Designing a small binder for an Aspergillus ABM domain-containing protein

Target sequence: MSENLQFFTDLDPENPFTKQVQQTRGPVTLVNTFIVPQGKMDEFLRVWKDDAAFMKAQPGFLSAQLYRGVESNVIINVANWETSANLANAVLSSYFQENLKRYPEGLKICPQLLEKMAIPNLCTA

Starting binder: SKYSPEFLENFKKNLRELLRKIIKDEKEVEELVEKLHKIAEESGDPELFFQIIGVASSLAASQ

The predicted pose of the binder on its target:
Amino acid sequence: MSENLQFFTDLDPENPFTKQVQQTRGPVTLVNTFIVPQGKMDEFLRVWKDDAAFMKAQPGFLSAQLYRGVESNVIINVANWETSANLANAVLSSYFQENLKRYPEGLKICPQLLEKMAIPNLCTA
Amino acid sequence: SKYSPEFLENFKKNLRELLRKIIKDEKEVEELVEKLHKIAEESGDPELFFQIIGVASSLAASQ
Repeated sequence: MSENLQFFTDLDPENPFTKQVQQTRGPVTLVNTFIVPQGKMDEFLRVWKDDAAFMKAQPGFLSAQLYRGVESNVIINVANWETSANLANAVLSSYFQENLKRYPEGLKICPQLLEKMAIPNLCTA
Repeated sequence: SKYSPEFLENFKKNLRELLRKIIKDEKEVEELVEKLHKIAEESGDPELFFQIIGVASSLAASQ
């Protein structure tokens, strides 16, 4: 992550993903936004497939759905986990850390950890 | 925000596993795990935990 720190940004710098994932929470949703460099989508997807297979096998993994922006090189993964600690353990793993190095140069990653909100008659949590 | 003991246990577990690939002496592994945990915890920088894992992963991979 040191050289790759330039890859990561946070929508809320006061509450970065690395801080969020250290809190005791669950269930949680990770919305992970990728800005894929022009011409690198196939390379990105090859690495992402390996990441997803690993994550799917981890304790606490619930689901994931990958989206591509319409006519865009923006990719968003929406993943659900039983607890923030489960997700943190997966991110701390040697496999995940080594796989990060395989992503195409110039990839930007913006993770955000979320909890569902209940809003009467509109949203269930 | 609340401290997560599960996070810290997971950090130490993953770091220990990586350091065992580099260091044969278990006493040295445990001492370094505790030292790095303390450094990261006292830094006030939540990224430092992940940076430590990344460096350890790179060292283990360069075996």

All structures and binding effects described here, however plausible, come from computation and have not been measured.

Round 1. Problem: Binder L18, in helix 1, rests against target S94, while binder F50, in helix 3, lies among target T18, V21, V91 and L92. What does L18->K + F50->V do? Solution: The variant is predicted to bind worse, so the starting design remains the baseline. The model cannot place it reliably. Valine probably underfills the largely nonpolar patch that the ring covers, though the new lysine may share the blame.

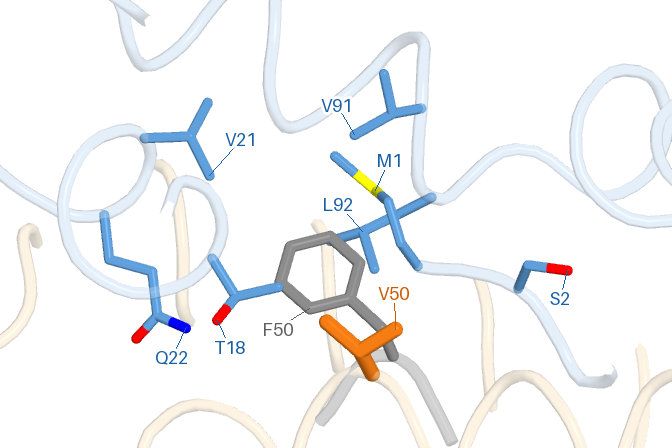
F50->V near target T18, V21, V91 and L92; in close-ups the old side chain is gray, the new one orange and target residues blue. In every panel, a dashed line is a polar contact in that particular model; some don't hold up in repeat predictions, and the text doesn't count them.

Round 2. Problem: Binder F7 touches target Q22, A88 and L92. In helix 3, binder P46 and E47 both meet target T18, and P46 also touches K19 and hydrogen-bonds through its backbone to Q22. How does F7->K + P46->D + E47->A fare? Solution: Predicted binding is worse, and the baseline stays. No dependable pose emerges, plausibly because charges replace nonpolar rings that sat against the target.

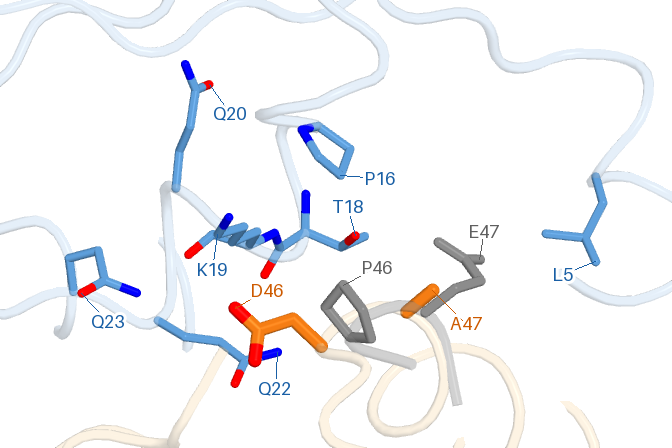
P46->D + E47->A overlaid on the earlier pose, near target T18, K19 and Q22.

Round 3. Problem: Binder Y3, in the opening loop, grazes target Q22. Binder N10 hydrogen-bonds to the backbone of target A85 and touches N89, and binder P46 sits against target T18 and K19. What follows from Y3->F + N10->D + P46->V? Solution: This variant is predicted to bind worse and is dropped. Its placement is uncertain. Aspartate cannot donate asparagine's hydrogen bond and valine lacks proline's rigidity, so either could contribute.

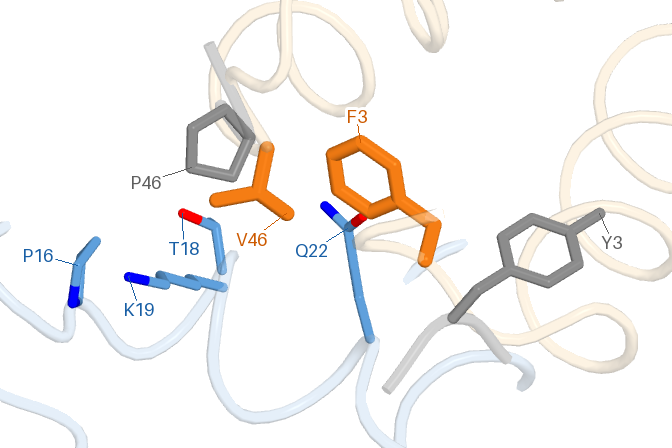
P46->V + Y3->F overlaid on the earlier pose, near target T18, K19 and Q22.

Round 4. Problem: Binder L18 touches target S94, and binder E47 leans on target T18. What comes of L18->I + E47->D? Solution: The pair is predicted to bind far better and becomes the baseline. I18 keeps the contact with target S94, while D47 now hydrogen-bonds to target T18. The shorter acid may hold its carboxylate at a good distance from the threonine hydroxyl, although isoleucine's share cannot be separated out.

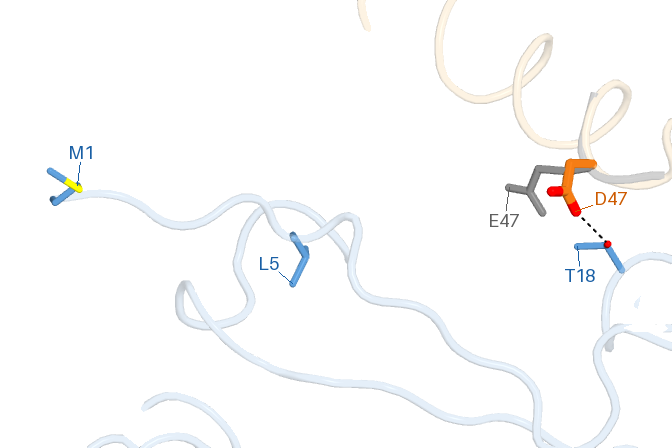
E47->D beside target M1, L5 and T18.

Round 5. Problem: Binder S4 hydrogen-bonds to target T24 and the Q22 backbone, and binder E6 also bonds to T24. Binder F7 and F11 both touch target L92. How does S4->R + E6->A + F7->Y + F11->H compare? Solution: It is predicted to bind far worse, leaving the baseline in place. The complex is too uncertain to yield contacts. Likely costs include disrupted bonds to target T24 and more polar rings beside a leucine.

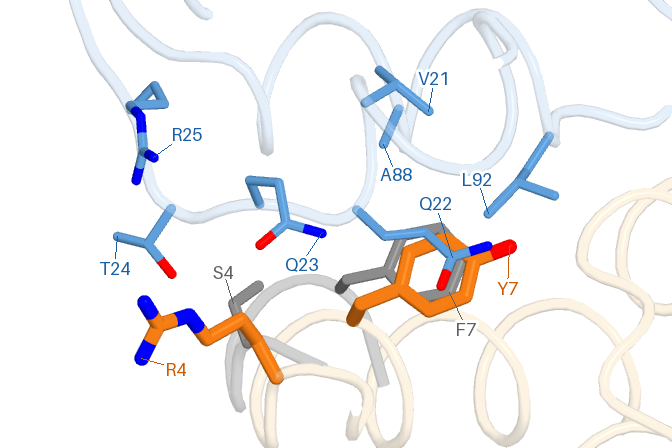
F7->Y + S4->R near target Q22, T24, A88 and L92.

Round 6. Problem: Binder N10 bonds to the backbone of target A85, binder F11 touches target L92, and binder D47 and S57 bond to target T18 and E98, respectively. What is the effect of N10->D + F11->M + D47->R + S57->K? Solution: Predicted binding is far worse, and nothing is kept. Lysine near target E98 might seem attractive, but no trustworthy pose supports a salt bridge. Long, positive side chains may crowd places that short ones fit.

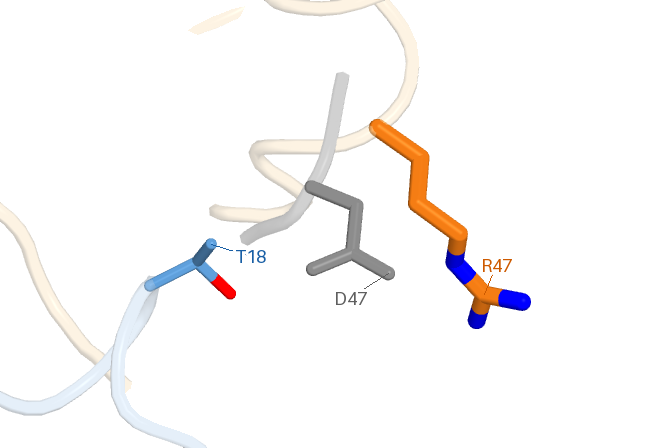
D47->R overlaid on the earlier pose, beside target T18.

Round 7. Problem: Binder N14 hydrogen-bonds to target N89 and touches L92, while binder I53 lies against target L92 and Q97. Where does N14->Q + I53->V lead? Solution: It gives a new baseline, predicted to bind better. Q14 bonds to both the side chain and backbone of target N89 and touches S93 as well as L92, while V53 keeps isoleucine's contacts. Glutamine's extra reach may outweigh the accompanying loss of side-chain hydrogen bonds from binder S4 and E6, but neither replacement is tested alone.

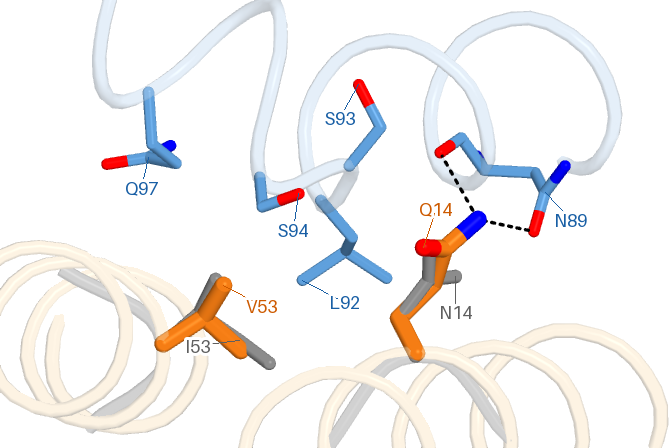
N14->Q + I53->V near target N89, L92, S93 and Q97.

Round 8. Problem: Binder S4 makes a backbone-to-backbone hydrogen bond with target Q22 and touches T24. Binder N10 bonds to the backbone of target A85 and touches N89. What does S4->N + N10->I change? Solution: Predicted binding is about the same, so the baseline holds. N4 bonds to target T24 and the Q22 backbone, I10 nestles against target A85 and N89, and binder K13 gains a bond to N89. However, binder F11 leaves target L92 and binder F50 leaves target V91, so gains and losses may cancel.

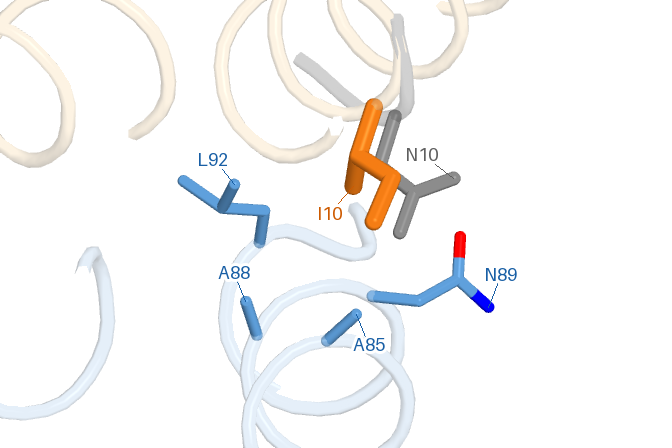
N10->I near target A85, A88, N89 and L92.

Round 9. Problem: Binder F7 covers target Q22, A88 and L92, binder P46 and D47 engage target T18, and binder A61 brushes target E98. What happens with F7->H + P46->A + D47->E + A61->G? Solution: The variant is predicted to bind far worse and is set aside. Its docking is unresolved. It undoes the aspartate from round 4, makes the ring at position 7 more polar and adds helix-loosening glycine, any of which could hurt.

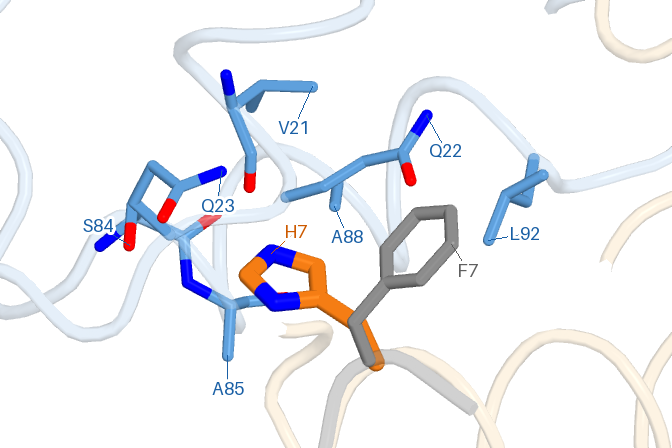
F7->H overlaid on the earlier pose, near target Q22, A88 and L92.

Round 10. Problem: Along helix 3, binder P46 meets target T18, K19 and Q22, binder F49 touches target Q22, and binder S57 touches target S94. How does P46->H + F49->Q + S57->H perform? Solution: Far worse binding is predicted, and the baseline is unchanged. With no reliable pose, one can only suggest that the histidines fit poorly or that glutamine cannot replace the flat face of F49.

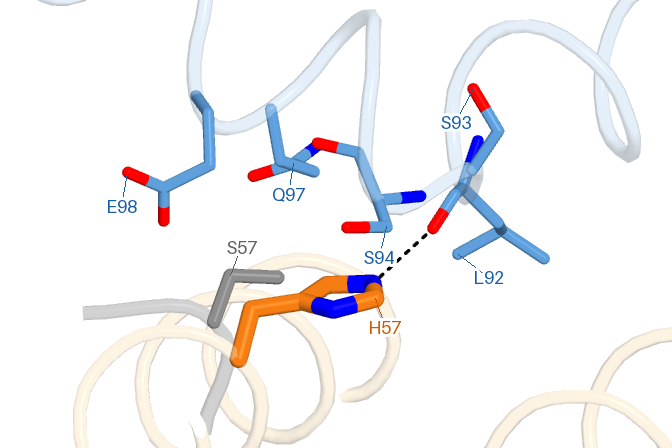
S57->H near target S94, Q97 and E98.

Round 11. Problem: Binder S4 contacts target Q22 and T24, binder N10 contacts target A85 and N89, and binder S57 touches target S94. Binder Q51 has no lasting partner on the target. What does S4->N + N10->I + Q51->E + S57->A bring? Solution: This set is predicted to bind better and is carried forward. Binder N4, I10 and K13 behave as in round 8, and F11 again leaves target L92. Comparison with that round points to Q51->E + S57->A as the difference. E51 stays clear of the target, whereas A57 touches target S94 and E98, making the compact, helix-favoring alanine the likelier contributor.

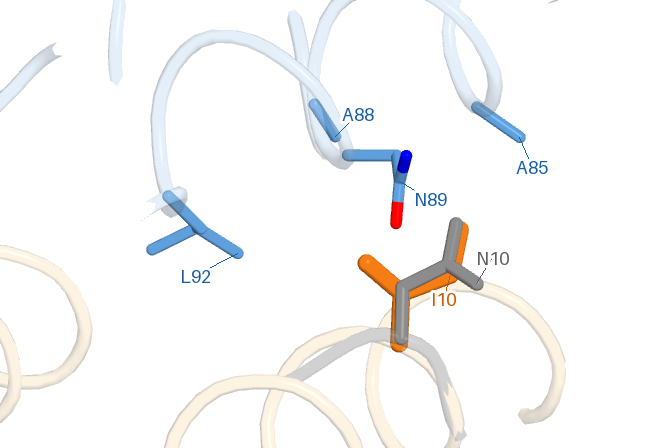
N10->I beside target A85, A88, N89 and L92.

Round 12. Problem: Binder N4 bonds to target Q22 and T24, binder E6 touches target A85, binder F7 covers target Q22, A88 and L92, and binder S58 bonds to target E98 and K101. What results from N4->Y + E6->Y + F7->L + S58->N? Solution: The design is predicted to bind far worse and is discarded. The model settles on no clear arrangement. Hydrogen bonds at both ends of the interface may be disturbed, and leucine may not fill the space left by phenylalanine.

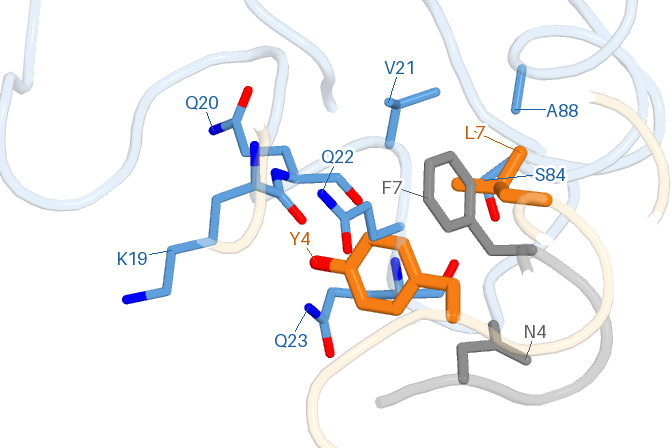
F7->L + N4->Y overlaid on the earlier pose, near target Q22, Q23 and A88.

Round 13. Problem: Binder F50 sits among target T18, V21, V91 and L92, and binder G54, a helical turn along, only skims target Q97. What does F50->L + G54->N do? Solution: The baseline stays, as this pair is predicted to bind far worse. Its position on the target is doubtful. Leucine offers less surface than phenylalanine, and a side chain at position 54 may obstruct the helix's close approach.

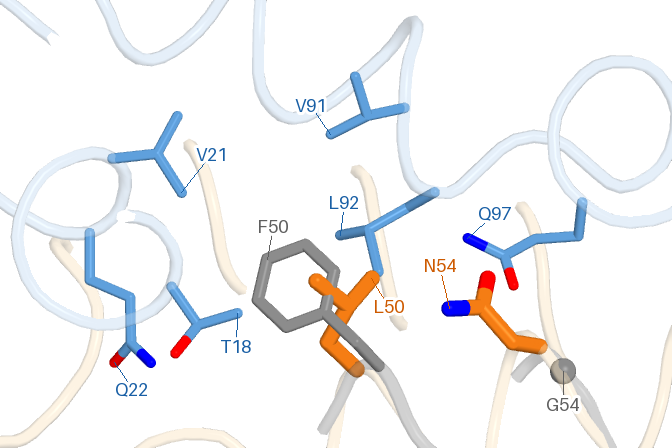
F50->L + G54->N overlaid on the earlier pose, near target V21, V91, L92 and Q97.

Round 14. Problem: Binder L8 and E9 in helix 1, and E42 in helix 2, make no persistent contact with the target. How does L8->N + E9->A + E42->D compare? Solution: It is predicted to bind better and becomes the baseline. The new residues also stay off the target, but binder F11 regains target L92. A subtle shift in the helices is possible, though the contacts do not establish a cause.

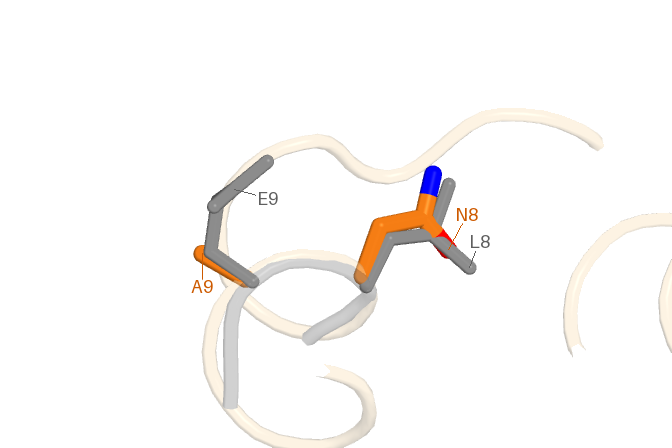
L8->N + E9->A, with no target residue near enough to draw.

Round 15. Problem: Binder E6 touches target A85, and binder A57 fits against target S94 and E98. What comes of E6->V + A57->N? Solution: Predicted binding is worse, so neither replacement is kept. V6 hardly reaches target A85, while N57 bonds to target S94 and E98 and, along with binder V53, touches Q97. Yet binder F11, I18 and F50 lose target L92, S94 and V91, respectively. The larger residue may gain its hydrogen bonds by displacing nonpolar packing.

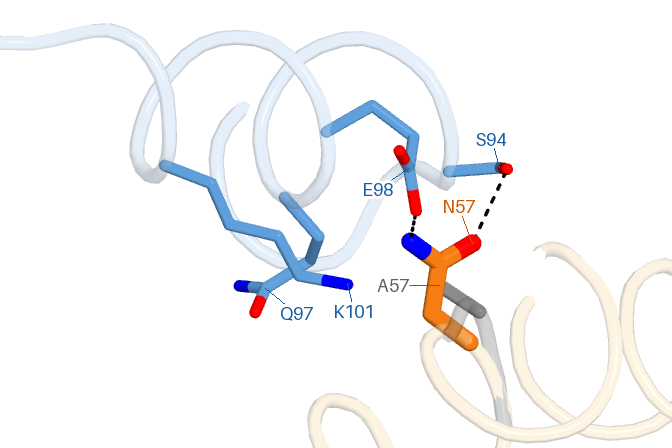
A57->N near target S94, Q97, E98 and K101.

Round 16. Problem: Binder F50 spans target T18, V21, V91 and L92, and binder V53 touches target L92. How does F50->L + V53->F fare? Solution: The variant is predicted to bind far worse and is not adopted. L50 retains target T18 and L92 but misses V21 and V91. F53 touches target L92, S93 and Q97, while binder Q14 loses S93. A ring at position 53 apparently cannot substitute for the one reaching the target's valines.

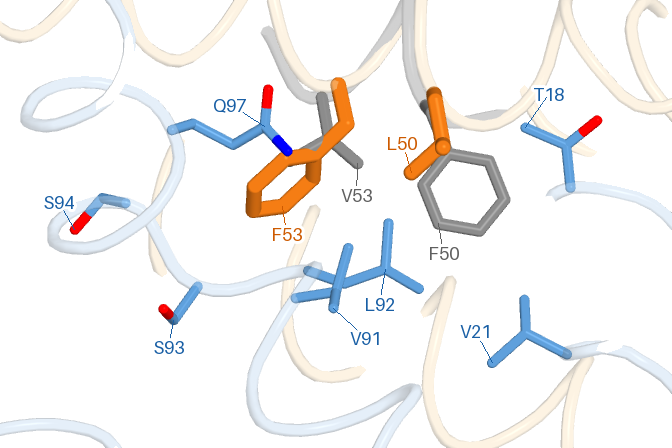
F50->L + V53->F near target V21, V91, L92, S93 and Q97.

Round 17. Problem: Binder I18 touches target S94, while binder P46 rests on target T18 and K19 and bonds through its backbone to Q22. What follows from I18->Q + P46->N? Solution: Binding is predicted to be worse, and the baseline holds. Q18 adds a bond to target S94, and N46 keeps proline's neighbors and bonds to target Q22. Binder F11 and A61, however, lose target L92 and E98. Flexible amides may position the helices less well, and their bonds must compete with water.

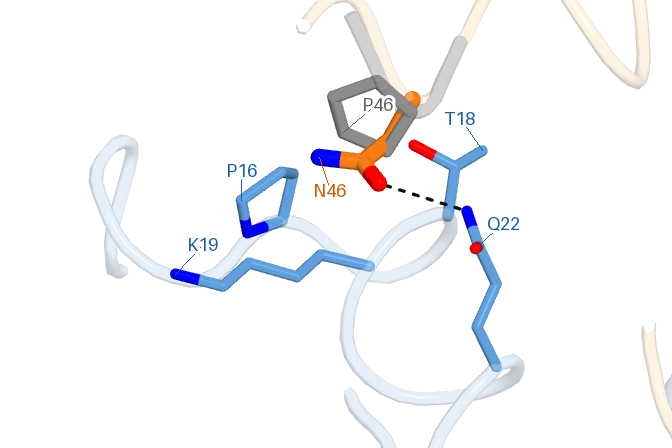
P46->N near target P16, T18, K19 and Q22.

Round 18. Problem: Binder N4 bonds to target Q22 and T24, binder F49 touches target Q22, binder F50 covers target T18, V21, V91 and L92, and binder G54 just reaches target Q97. What is the effect of N4->R + F49->E + F50->D + G54->M? Solution: Far worse binding is predicted, so the baseline stands. No credible pose is found. Replacing adjacent rings with acids probably sacrifices packing and puts charge against nonpolar surface, and the bulkier R4 and M54 may add strain.

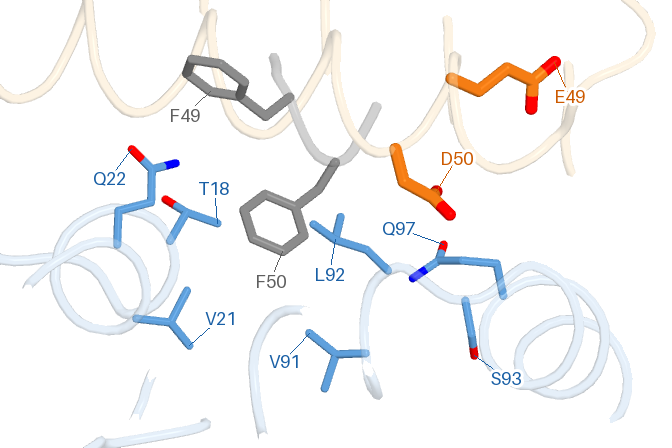
F50->D + F49->E near target V21, Q22, V91 and L92.

The best design is the round 14 baseline, which also carries the replacements from rounds 4, 7 and 11. It has a confidently modelled interface and is predicted to bind far better than the starting design.

Final binder: SKYNPEFNAIFKKQLREILRKIIKDEKEVEELVEKLHKIAEDSGDPDLFFEIVGVAASLAASQ

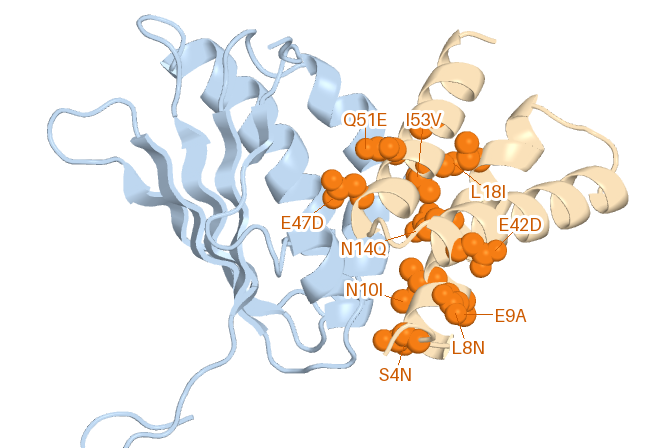
The final complex, with the target pale blue, the binder pale orange and side chains that differ from the start as orange spheres.

Against this target, the predictions favor a nonpolar center. Binder F50 covers target T18, V21, V91 and L92, binder F7 covers target Q22, A88 and L92, and binder F11 and V53 join them at L92. Binder P46 and F49 adjoin this center at target Q22, with I10 against target A85 and N89 and I18 against target S94. Every variant replacing F7, P46 or F50 is predicted to bind worse, though always alongside other replacements.

Around that center, the predictions favor polar side chains of suitable reach: binder D47 for target T18, Q14 and K13 for target N89, N4 for target T24 and the Q22 backbone, and S58 for target K101. Where helix 3 passes target Q97 and E98, they favor small residues, namely G54, A57 and A61. They argue against shrinking the central phenylalanines or making them polar, adding bulk at positions 53, 54 or 57, and gaining hydrogen bonds at the expense of the packing around target V91 and L92.